# A nanobody against a DUF4258 domain-containing protein

The target was a DUF4258 domain-containing protein from Bacillota: MWLENGTDTAGLNHIITEHADDFLNKGITQEQIPDYVMNALENGKIVGYQGRGTGRPIYEFTYNGEIHKVAITVGNNGFIVGANPK

The starting nanobody, numbered sequentially along its chain: DVQLVESGGGLVQAGGSLRVSCAASGRTFIIKIVGWFRQAPGKEREFVAAITWINGLTYYADSVKGRFTISRDSAKNTVYLQMNSLKPEDTAVYYCAANERIGWPIGQTESKYKYWGQGTQVTVSS

Predicted structure:
């Protein structure tokens, strides 16, 4: 798990609070969420966008041998704003 | 055992443009992020720009946004920093850095970068 000093945990806590059940329904435990999101950003390709305006990028990547998709918003300051599995 | 070599620095007049390059060699397949940092005389080294290796997400310091563009040529394992509308305050040694993890916040924290080049001098005259 990749954890930063203090400020990184706000985005992660937000994702957990809002979407832990959504991730669990896709087989991703709460403890796995940080690594899952980081793997998407490190290895994923953008295959679409969800939502209004420019949208939230959807990343397609391989995680634990399976193809996954996750939508992730990264703020201009480099912090994760939110994420939801697809 | 990633090696980074910067090039393309030099002297340029204010308002001009310059492109610096960062060539990566060695175990380049482990790179997930490349960043540019700069250090002016008597100042702390500061973040300039970063690019994620696989999906090409870019991040810029506020002081360079709109003037600088970071890009990557995957065939050459090279990252570029195109610097336009240069100002005397852009004068610095520019360092290329890389890491095998992106880190939090993405790309901006110099202590998260394991591999560093030796730097290239950019001097902007009035």
């Amino acid at each position: 798990m990749w954890l930063e000093n203090g400020t990184d945990t706000a985005g992660l806590n937000h994702i957990i609070t809002e979407h832990a059940d959504d991730f669990l329904n896709k087989g991703i435990t709460q403890e796995q969420i940080p690594d899952y999101v980081m793997n998407a950003l490190e290895n994923g390709k953008i295959v679409g966008y969800q939502g209004r305006g420019t949208g939230r990028p959807i990343y397609e990547f391989t995680y634990n041998g399976e193809i996954h998709k996750v939508a992730i918003t990264v703020g201009n300051n480099g912090f994760i704003v939110g994420a939801n599995p697809k | 055992d990633v090696q980074l070599v910067e090039s393309g620095g030099g002297l340029v007049q204010a308002g001009g443009s310059l492109r610096v390059s960062c060539a990566a060699s060695g175990r380049t397949f482990i790179i997930k992020i490349v960043g540019w940092f700069r250090q002016a005389p008597g100042k702390e080294r500061e973040f300039v720009a970063a690019i994620t290796w696989i999906n090409g997400l870019t991040y810029y310091a506020d002081s360079v946004k709109g003037r600088f563009t970071i890009s990557r040529d995957s065939a050459k394992n090279t990252v570029y920093l195109q610097m336009n509308s240069l100002k005397p305050e852009d004068t610095a040694v520019y360092y290329c850095a890389a890491n095998e993890r992106i880190g939090w916040p993405i790309g901006q924290t110099e202590s998260k970068y394991k591999y560093w080049g030796q730097g290239t001098q950019v001097t902007v005259s009035s």

All structures and all gains or losses in binding were computed, and none was confirmed by measurement.

## CDR3 and the target's M38–N43 helix

For the first candidate, I102G/P105R, binding was expected to be far weaker than for the starting design, our initial baseline. In CDR3, I102 had lain against the target's M38, L41 and E42, and P105 against its G78 and F79. The candidate could not be placed reliably on the target. Losing a hydrophobic side chain and a rigid proline together may have left the loop too floppy.

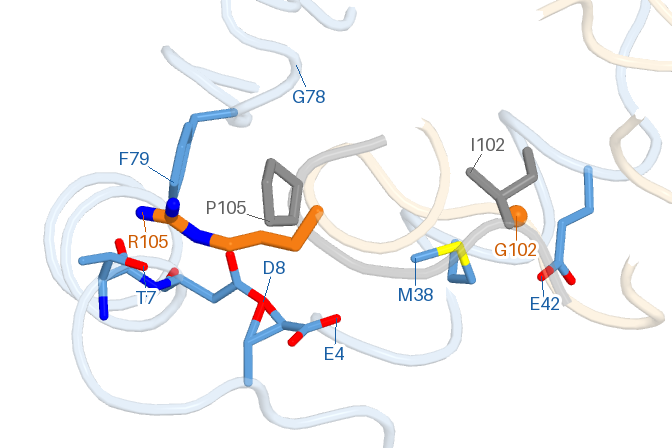
I102G/P105R is laid onto the earlier pose near target M38, E42, G78 and F79, with old side chains gray, new ones orange and target residues blue. Each close-up shows one of several predicted models, with close polar atoms joined by dashes; some don't hold up in repeat predictions, and the text doesn't count them.

F29S/I102F was predicted to help binding, and it became the baseline. Position 29, in CDR1, had no lasting contact before or after. F102 stayed against target L41 and E42 and kept the backbone hydrogen bond to E42, while in CDR2 both N55 and L57 picked up target I46. The flat ring may have seated the binder better on the helix, though its effect could not be separated from that of S29.

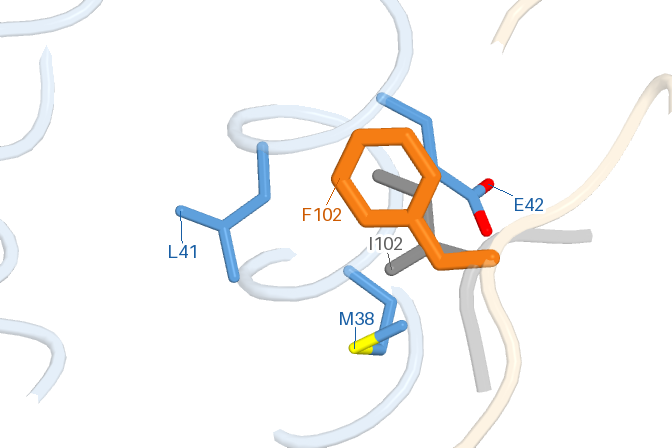
I102F is shown with target M38, L41 and E42.

The prediction classed I54N/R101Y as strongly affinity-reducing. In CDR2, N54 exchanged the isoleucine's packing on target N43 for a hydrogen bond to the backbone of target E42. In CDR3, R101 had formed a salt bridge with that glutamate, whereas Y101 rested on target M1. Leaving the acid without its partner was a plausible cost.

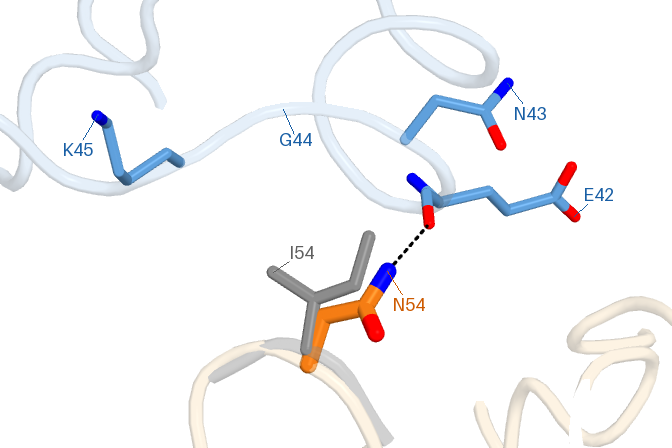
I54N is shown beside target E42, N43, G44 and K45.

Between F102I/P105L and the baseline, the predicted advantage lay heavily with the baseline. I102 touched the same helix as the phenylalanine, and L105 met target G78 and F79 as the proline had. The binder shifted, however, and N55 lost its hydrogen bond to target I46 while L57 came off that residue. Similar local contacts apparently did not guarantee the same seating.

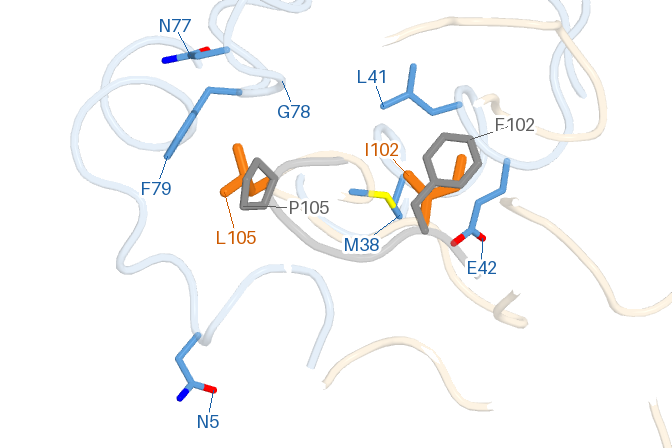
F102I/P105L is shown with target M38, L41, E42, G78 and F79.

## CDR3 and the target's loops

G103S/Q108R came out as a predicted gain and was carried forward. S103 just grazed target G6 and M38, where the glycine had made no steady contact. Q108 had hydrogen-bonded to the backbone of target N77, while R108 reached the backbones of both N76 and N77 and lay along the latter. Arginine's length and multiple donors probably suited this loop, although the serine may have contributed as the binder's W104 moved from target N5 to T7.

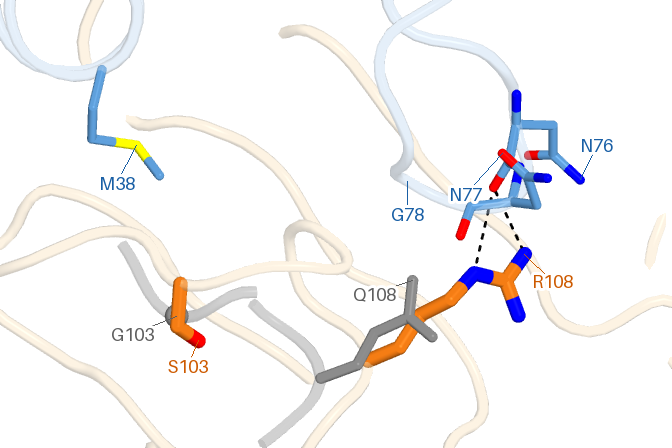
G103S/Q108R is shown with target M38, N76, N77 and G78.

Carrying F102M/I106T, the binder was expected to attach much less firmly. M102 kept target L41 and E42 but lost M38. T106 preserved the isoleucine's contact with target V74 and its backbone pairing with G78, even adding a hydrogen bond there. Meanwhile CDR2 slipped, with I54 leaving target N43 and K45. A hydroxyl beside a valine may have been a poor exchange for hydrophobic bulk.

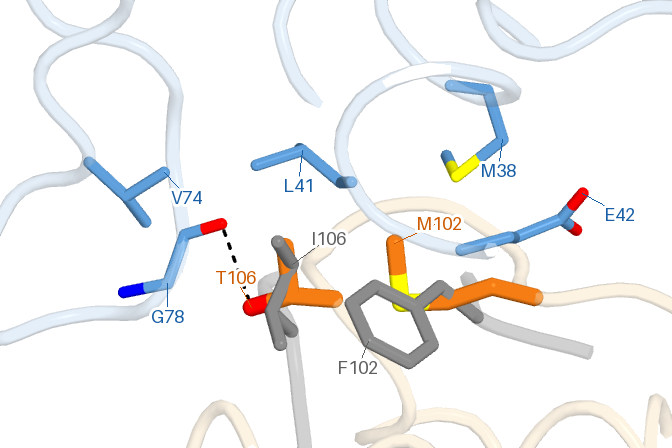
F102M/I106T is shown with target M38, L41, E42, V74 and G78.

For R101F/W104Y, we would have expected far weaker binding than the baseline's. F101 only brushed target E42, so the salt bridge was gone. W104 had paired its backbone with target G6 and spread across T7, D8, M38, L41, F79 and I80. Y104 kept F79 and I80, hydrogen-bonding to the latter's backbone, but otherwise turned toward target L3 and L12. The smaller ring seemed unable to span the same surface.

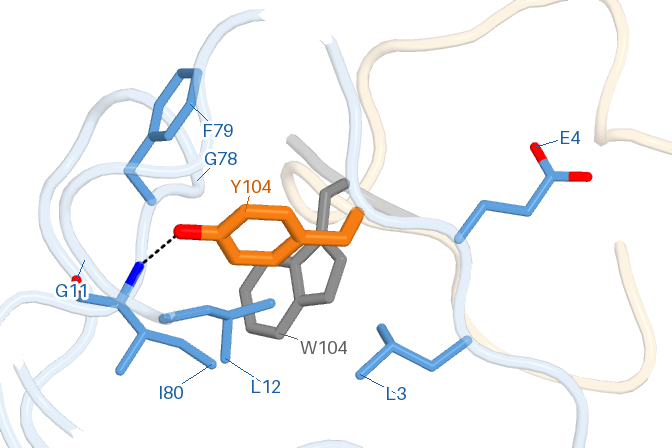
W104Y is shown with target L3, L12, F79 and I80.

## CDR2 and the edges of the site

I54R/R108P was predicted to hinder binding severely. R54 gained a hydrogen bond to the backbone of target N43 but gave up the isoleucine's packing on K45, a lysine whose charge may have disfavored a nearby arginine. P108 scarcely reached target N77 and, having no donor, could not replace the hydrogen bonds to that loop.

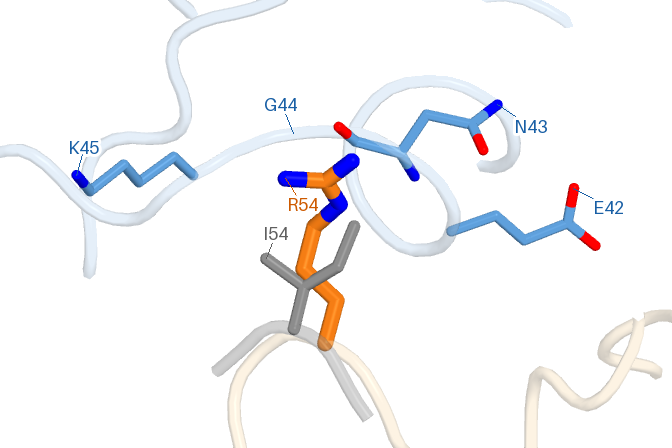
I54R is shown beside target E42, N43, G44 and K45.

N55H/R108F was classed by the prediction as sharply lowering affinity. N55 had hydrogen-bonded to the backbone of target G44 and I46, whereas H55 simply leaned on the target's I46 and Y59. F108 likewise lay against target N77 and G78 without the arginine's hydrogen bonds. At both edges, ring packing appeared to be a poor substitute for polar contacts with exposed backbone.

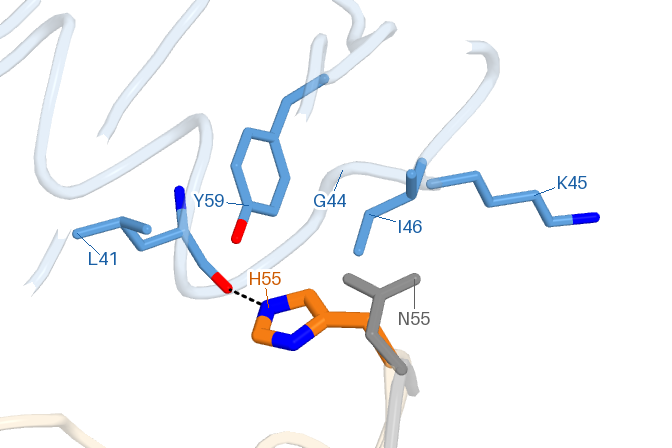
N55H is shown with target G44, K45, I46 and Y59.

I54L/S103F against the baseline was a predicted tie, so the baseline stayed. L54 held on to target N43 but not K45, and F103 made only glancing contact with target M38, much as the serine had. Leucine preserved the aliphatic character of position 54, and the added ring seemed to find little to bury itself against.

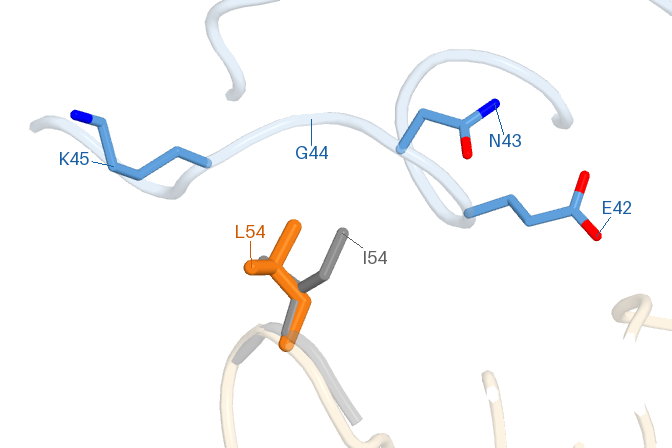
I54L is shown beside target E42, N43, G44 and K45.

## Around the target's E42 and N43

The computed verdict on R101K/F102M was a loss. K101 kept the positive charge but hardly met target E42 and formed no salt bridge, suggesting that arginine's reach and forked head mattered as well. M102 reproduced the phenylalanine's contacts with target M38, L41 and E42, yet N55 again lost its hydrogen bond to target I46.

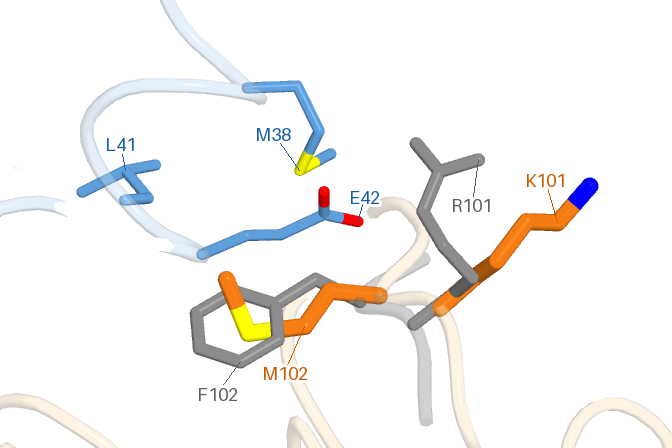
R101K/F102M is shown with target M38, L41 and E42.

With K32M/R101N, the binder was expected to hold the target far less firmly. K32, in CDR1, had hydrogen-bonded to target N43, next to the salt bridge between R101 and target E42. Methionine could not donate that bond, and asparagine was short and uncharged. No dependable pose emerged, so the loss of these polar anchors was only a likely explanation.

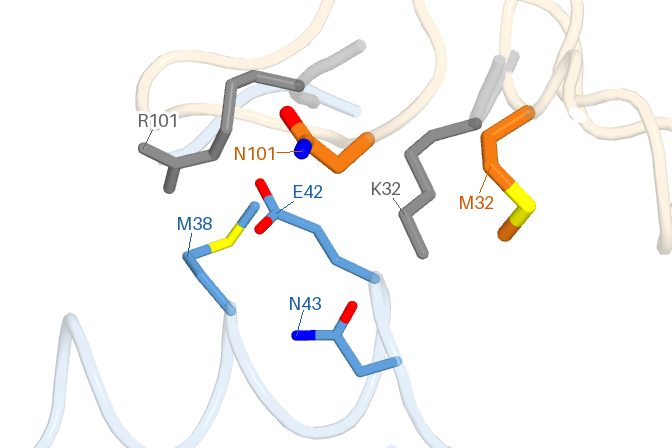
K32M/R101N is shown with target M38, E42 and N43.

For L57F/F102W, expected binding fell far below the baseline's. L57 had rested on target I46 and F102 on the target's helix, and both were replaced by larger aromatics. This candidate also lacked a trustworthy pose. Crowding was a reasonable guess, but there were no contacts to show where.

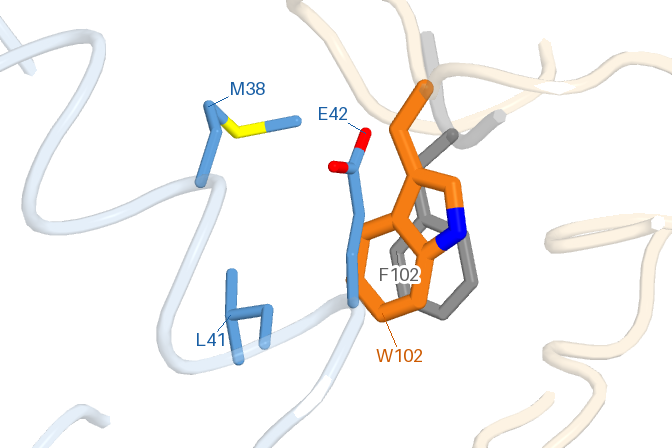
F102W is shown with target M38, L41 and E42.

I54R/F102I was predicted to hurt binding badly. R54 hydrogen-bonded to the backbone of target N43 and G44 but again left K45. I102 matched the phenylalanine's contacts, while N55 lost its bond to target I46. As with the earlier polar replacements at 54, new hydrogen bonds there did not rescue the candidate.

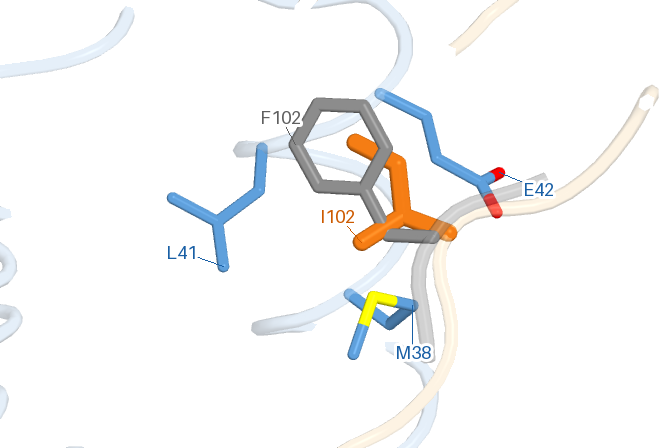
F102I is shown with target M38, L41 and E42.

## The shape of CDR3 and its surroundings

The prediction classed G56E/T109P as affinity-enhancing, and it became the baseline. Neither position 56 in CDR2 nor 109 in CDR3 touched the target consistently, before or after, so the contacts did not explain the gain. Proline may have stiffened the loop next to R108, or replacing glycine may have steadied CDR2.

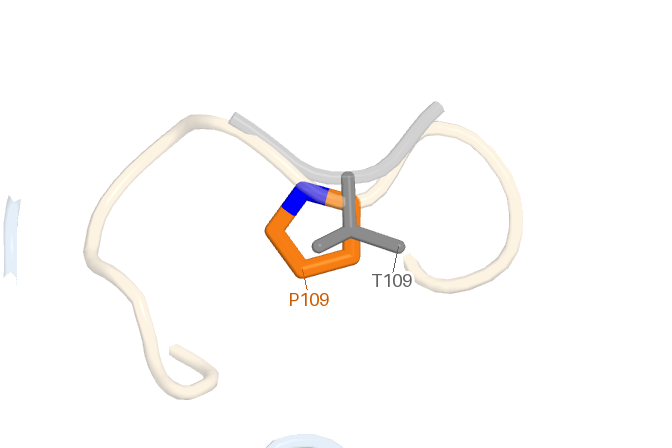
T109P is shown, with no target residue close enough to be drawn.

Set against this baseline, F102I/P105I was at a large predicted disadvantage. I102 retained the helix contacts, but I105 met target D8 and F79 where the proline had covered G78 and F79. The binder shifted, as it had with leucine at 105, and both N55 and L57 left target I46. Proline's hold on the backbone may have mattered more than hydrophobicity, although both shifted candidates also carried I102.

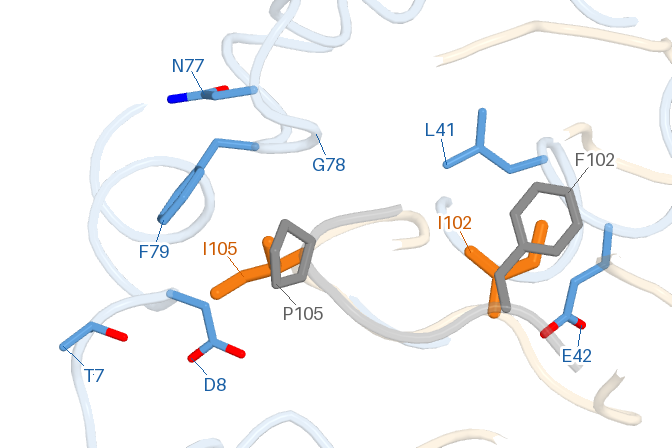
F102I/P105I is shown with target D8, L41, E42, G78 and F79.

## The target's I46 strand and V74–I80 stretch

N55A/W104Y was judged a large loss in predicted binding. A55 still touched target I46 but could not hydrogen-bond to the backbone there or at G44. Y104 again settled on target F79 and I80, this time also meeting W2, and abandoned the tryptophan's contacts with G6, T7, D8, M38, L41 and V74. Tyrosine once more seemed too small to tie these surfaces together.

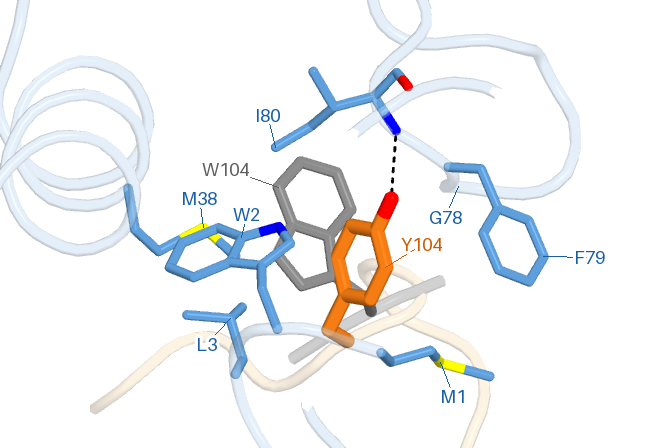
W104Y is shown with target W2, M38, F79 and I80.

Carrying N55A/Y59F, the binder was expected to attach less firmly. In CDR2, F59 kept the tyrosine's packing on target V74 and G78 and added N76, so removing the hydroxyl had no obvious cost. A55 again lacked the asparagine's hydrogen bonds, and L57 came off target I46, making the alanine the likelier cause. The milder drop than with N55A/W104Y suggested that Y104 had done damage of its own.

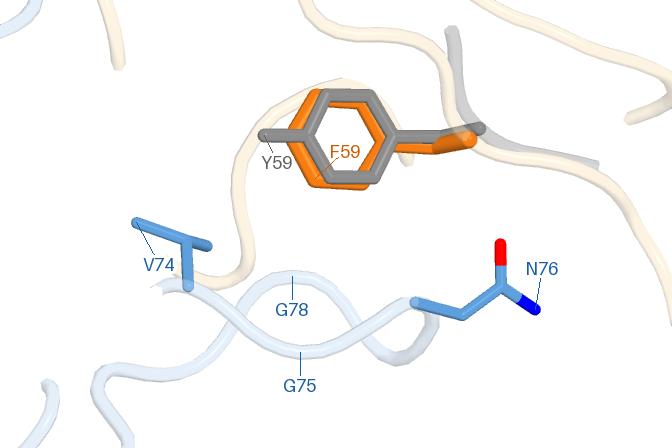
The binder's Y59F is shown with target V74, G75, N76 and G78.

For F102I/R108Q, which restored the starting residues at both positions, we would have expected weaker binding than the baseline's. I102 kept target L41 and E42 but not M38, and Q108 only skimmed target N77 and G78, without the arginine's hydrogen bonds. N55 also lost its bond to target I46. This supported F102 and R108 as a pair, without showing which mattered more.

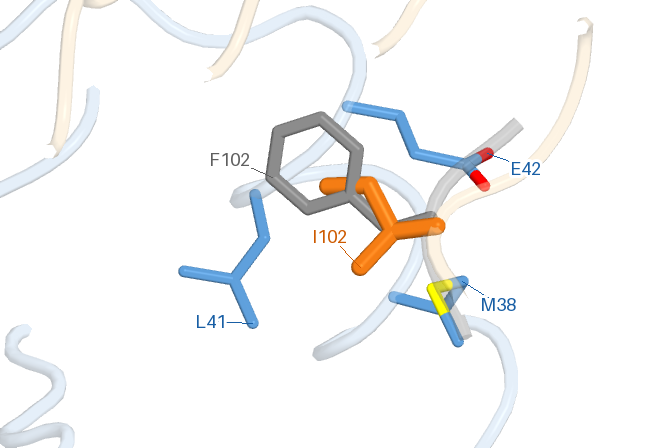
F102I is shown with target M38, L41 and E42.

## The assembled interface

The best design combined F29S/I102F, G103S/Q108R and G56E/T109P. It was predicted to bind far better than the starting nanobody, and its interface was modelled with confidence.

Its sequence was: DVQLVESGGGLVQAGGSLRVSCAASGRTSIIKIVGWFRQAPGKEREFVAAITWINELTYYADSVKGRFTISRDSAKNTVYLQMNSLKPEDTAVYYCAANERFSWPIGRPESKYKYWGQGTQVTVSS

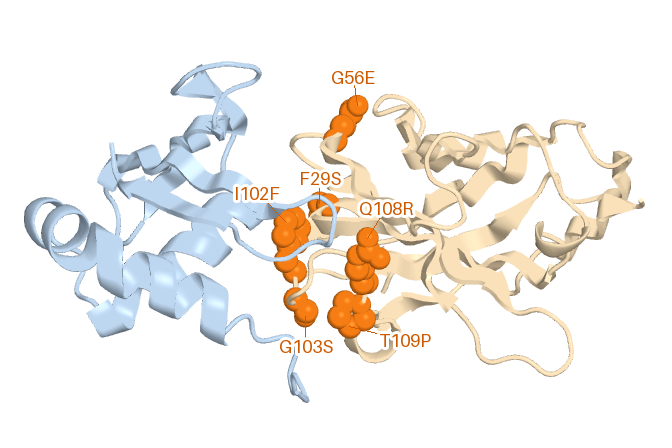
The whole final complex is shown with the target pale blue, the binder pale orange and the side chains that differ from the start as orange spheres.

## What this target wants

Every change was tested alongside another, so preferences at single positions remained inferences. In CDR3, the predictions favored arginine at 101 for the salt bridge to target E42, phenylalanine at 102 against the M38–E42 helix, and tryptophan at 104 spanning that helix and the target's G6–D8 and F79–I80 loops. They also favored proline at 105 over target G78 and F79, a hydrophobic isoleucine at 106 on target V74, and arginine at 108 to hydrogen-bond with the target's N76–N77 backbone.

In CDR2, they favored an aliphatic residue at 54 against target N43, asparagine at 55 for the target's G44 and I46 backbone, leucine at 57 on target I46, and an aromatic at 59 over target V74 and G78. The best design also kept K32, in CDR1, hydrogen-bonded to target N43. Position 103 appeared tolerant, and positions with no steady contact were still worth varying.

The predictions argued against replacing R101, even with lysine, shrinking W104, removing P105, putting polar residues at 54, or giving up the hydrogen-bonding side chains at 55 and 108. They also disfavored every candidate that replaced F102, even when its local contacts survived. Many of those weakened CDR2's hold on target I46, so the predictions favored keeping the helix and that neighboring strand engaged together.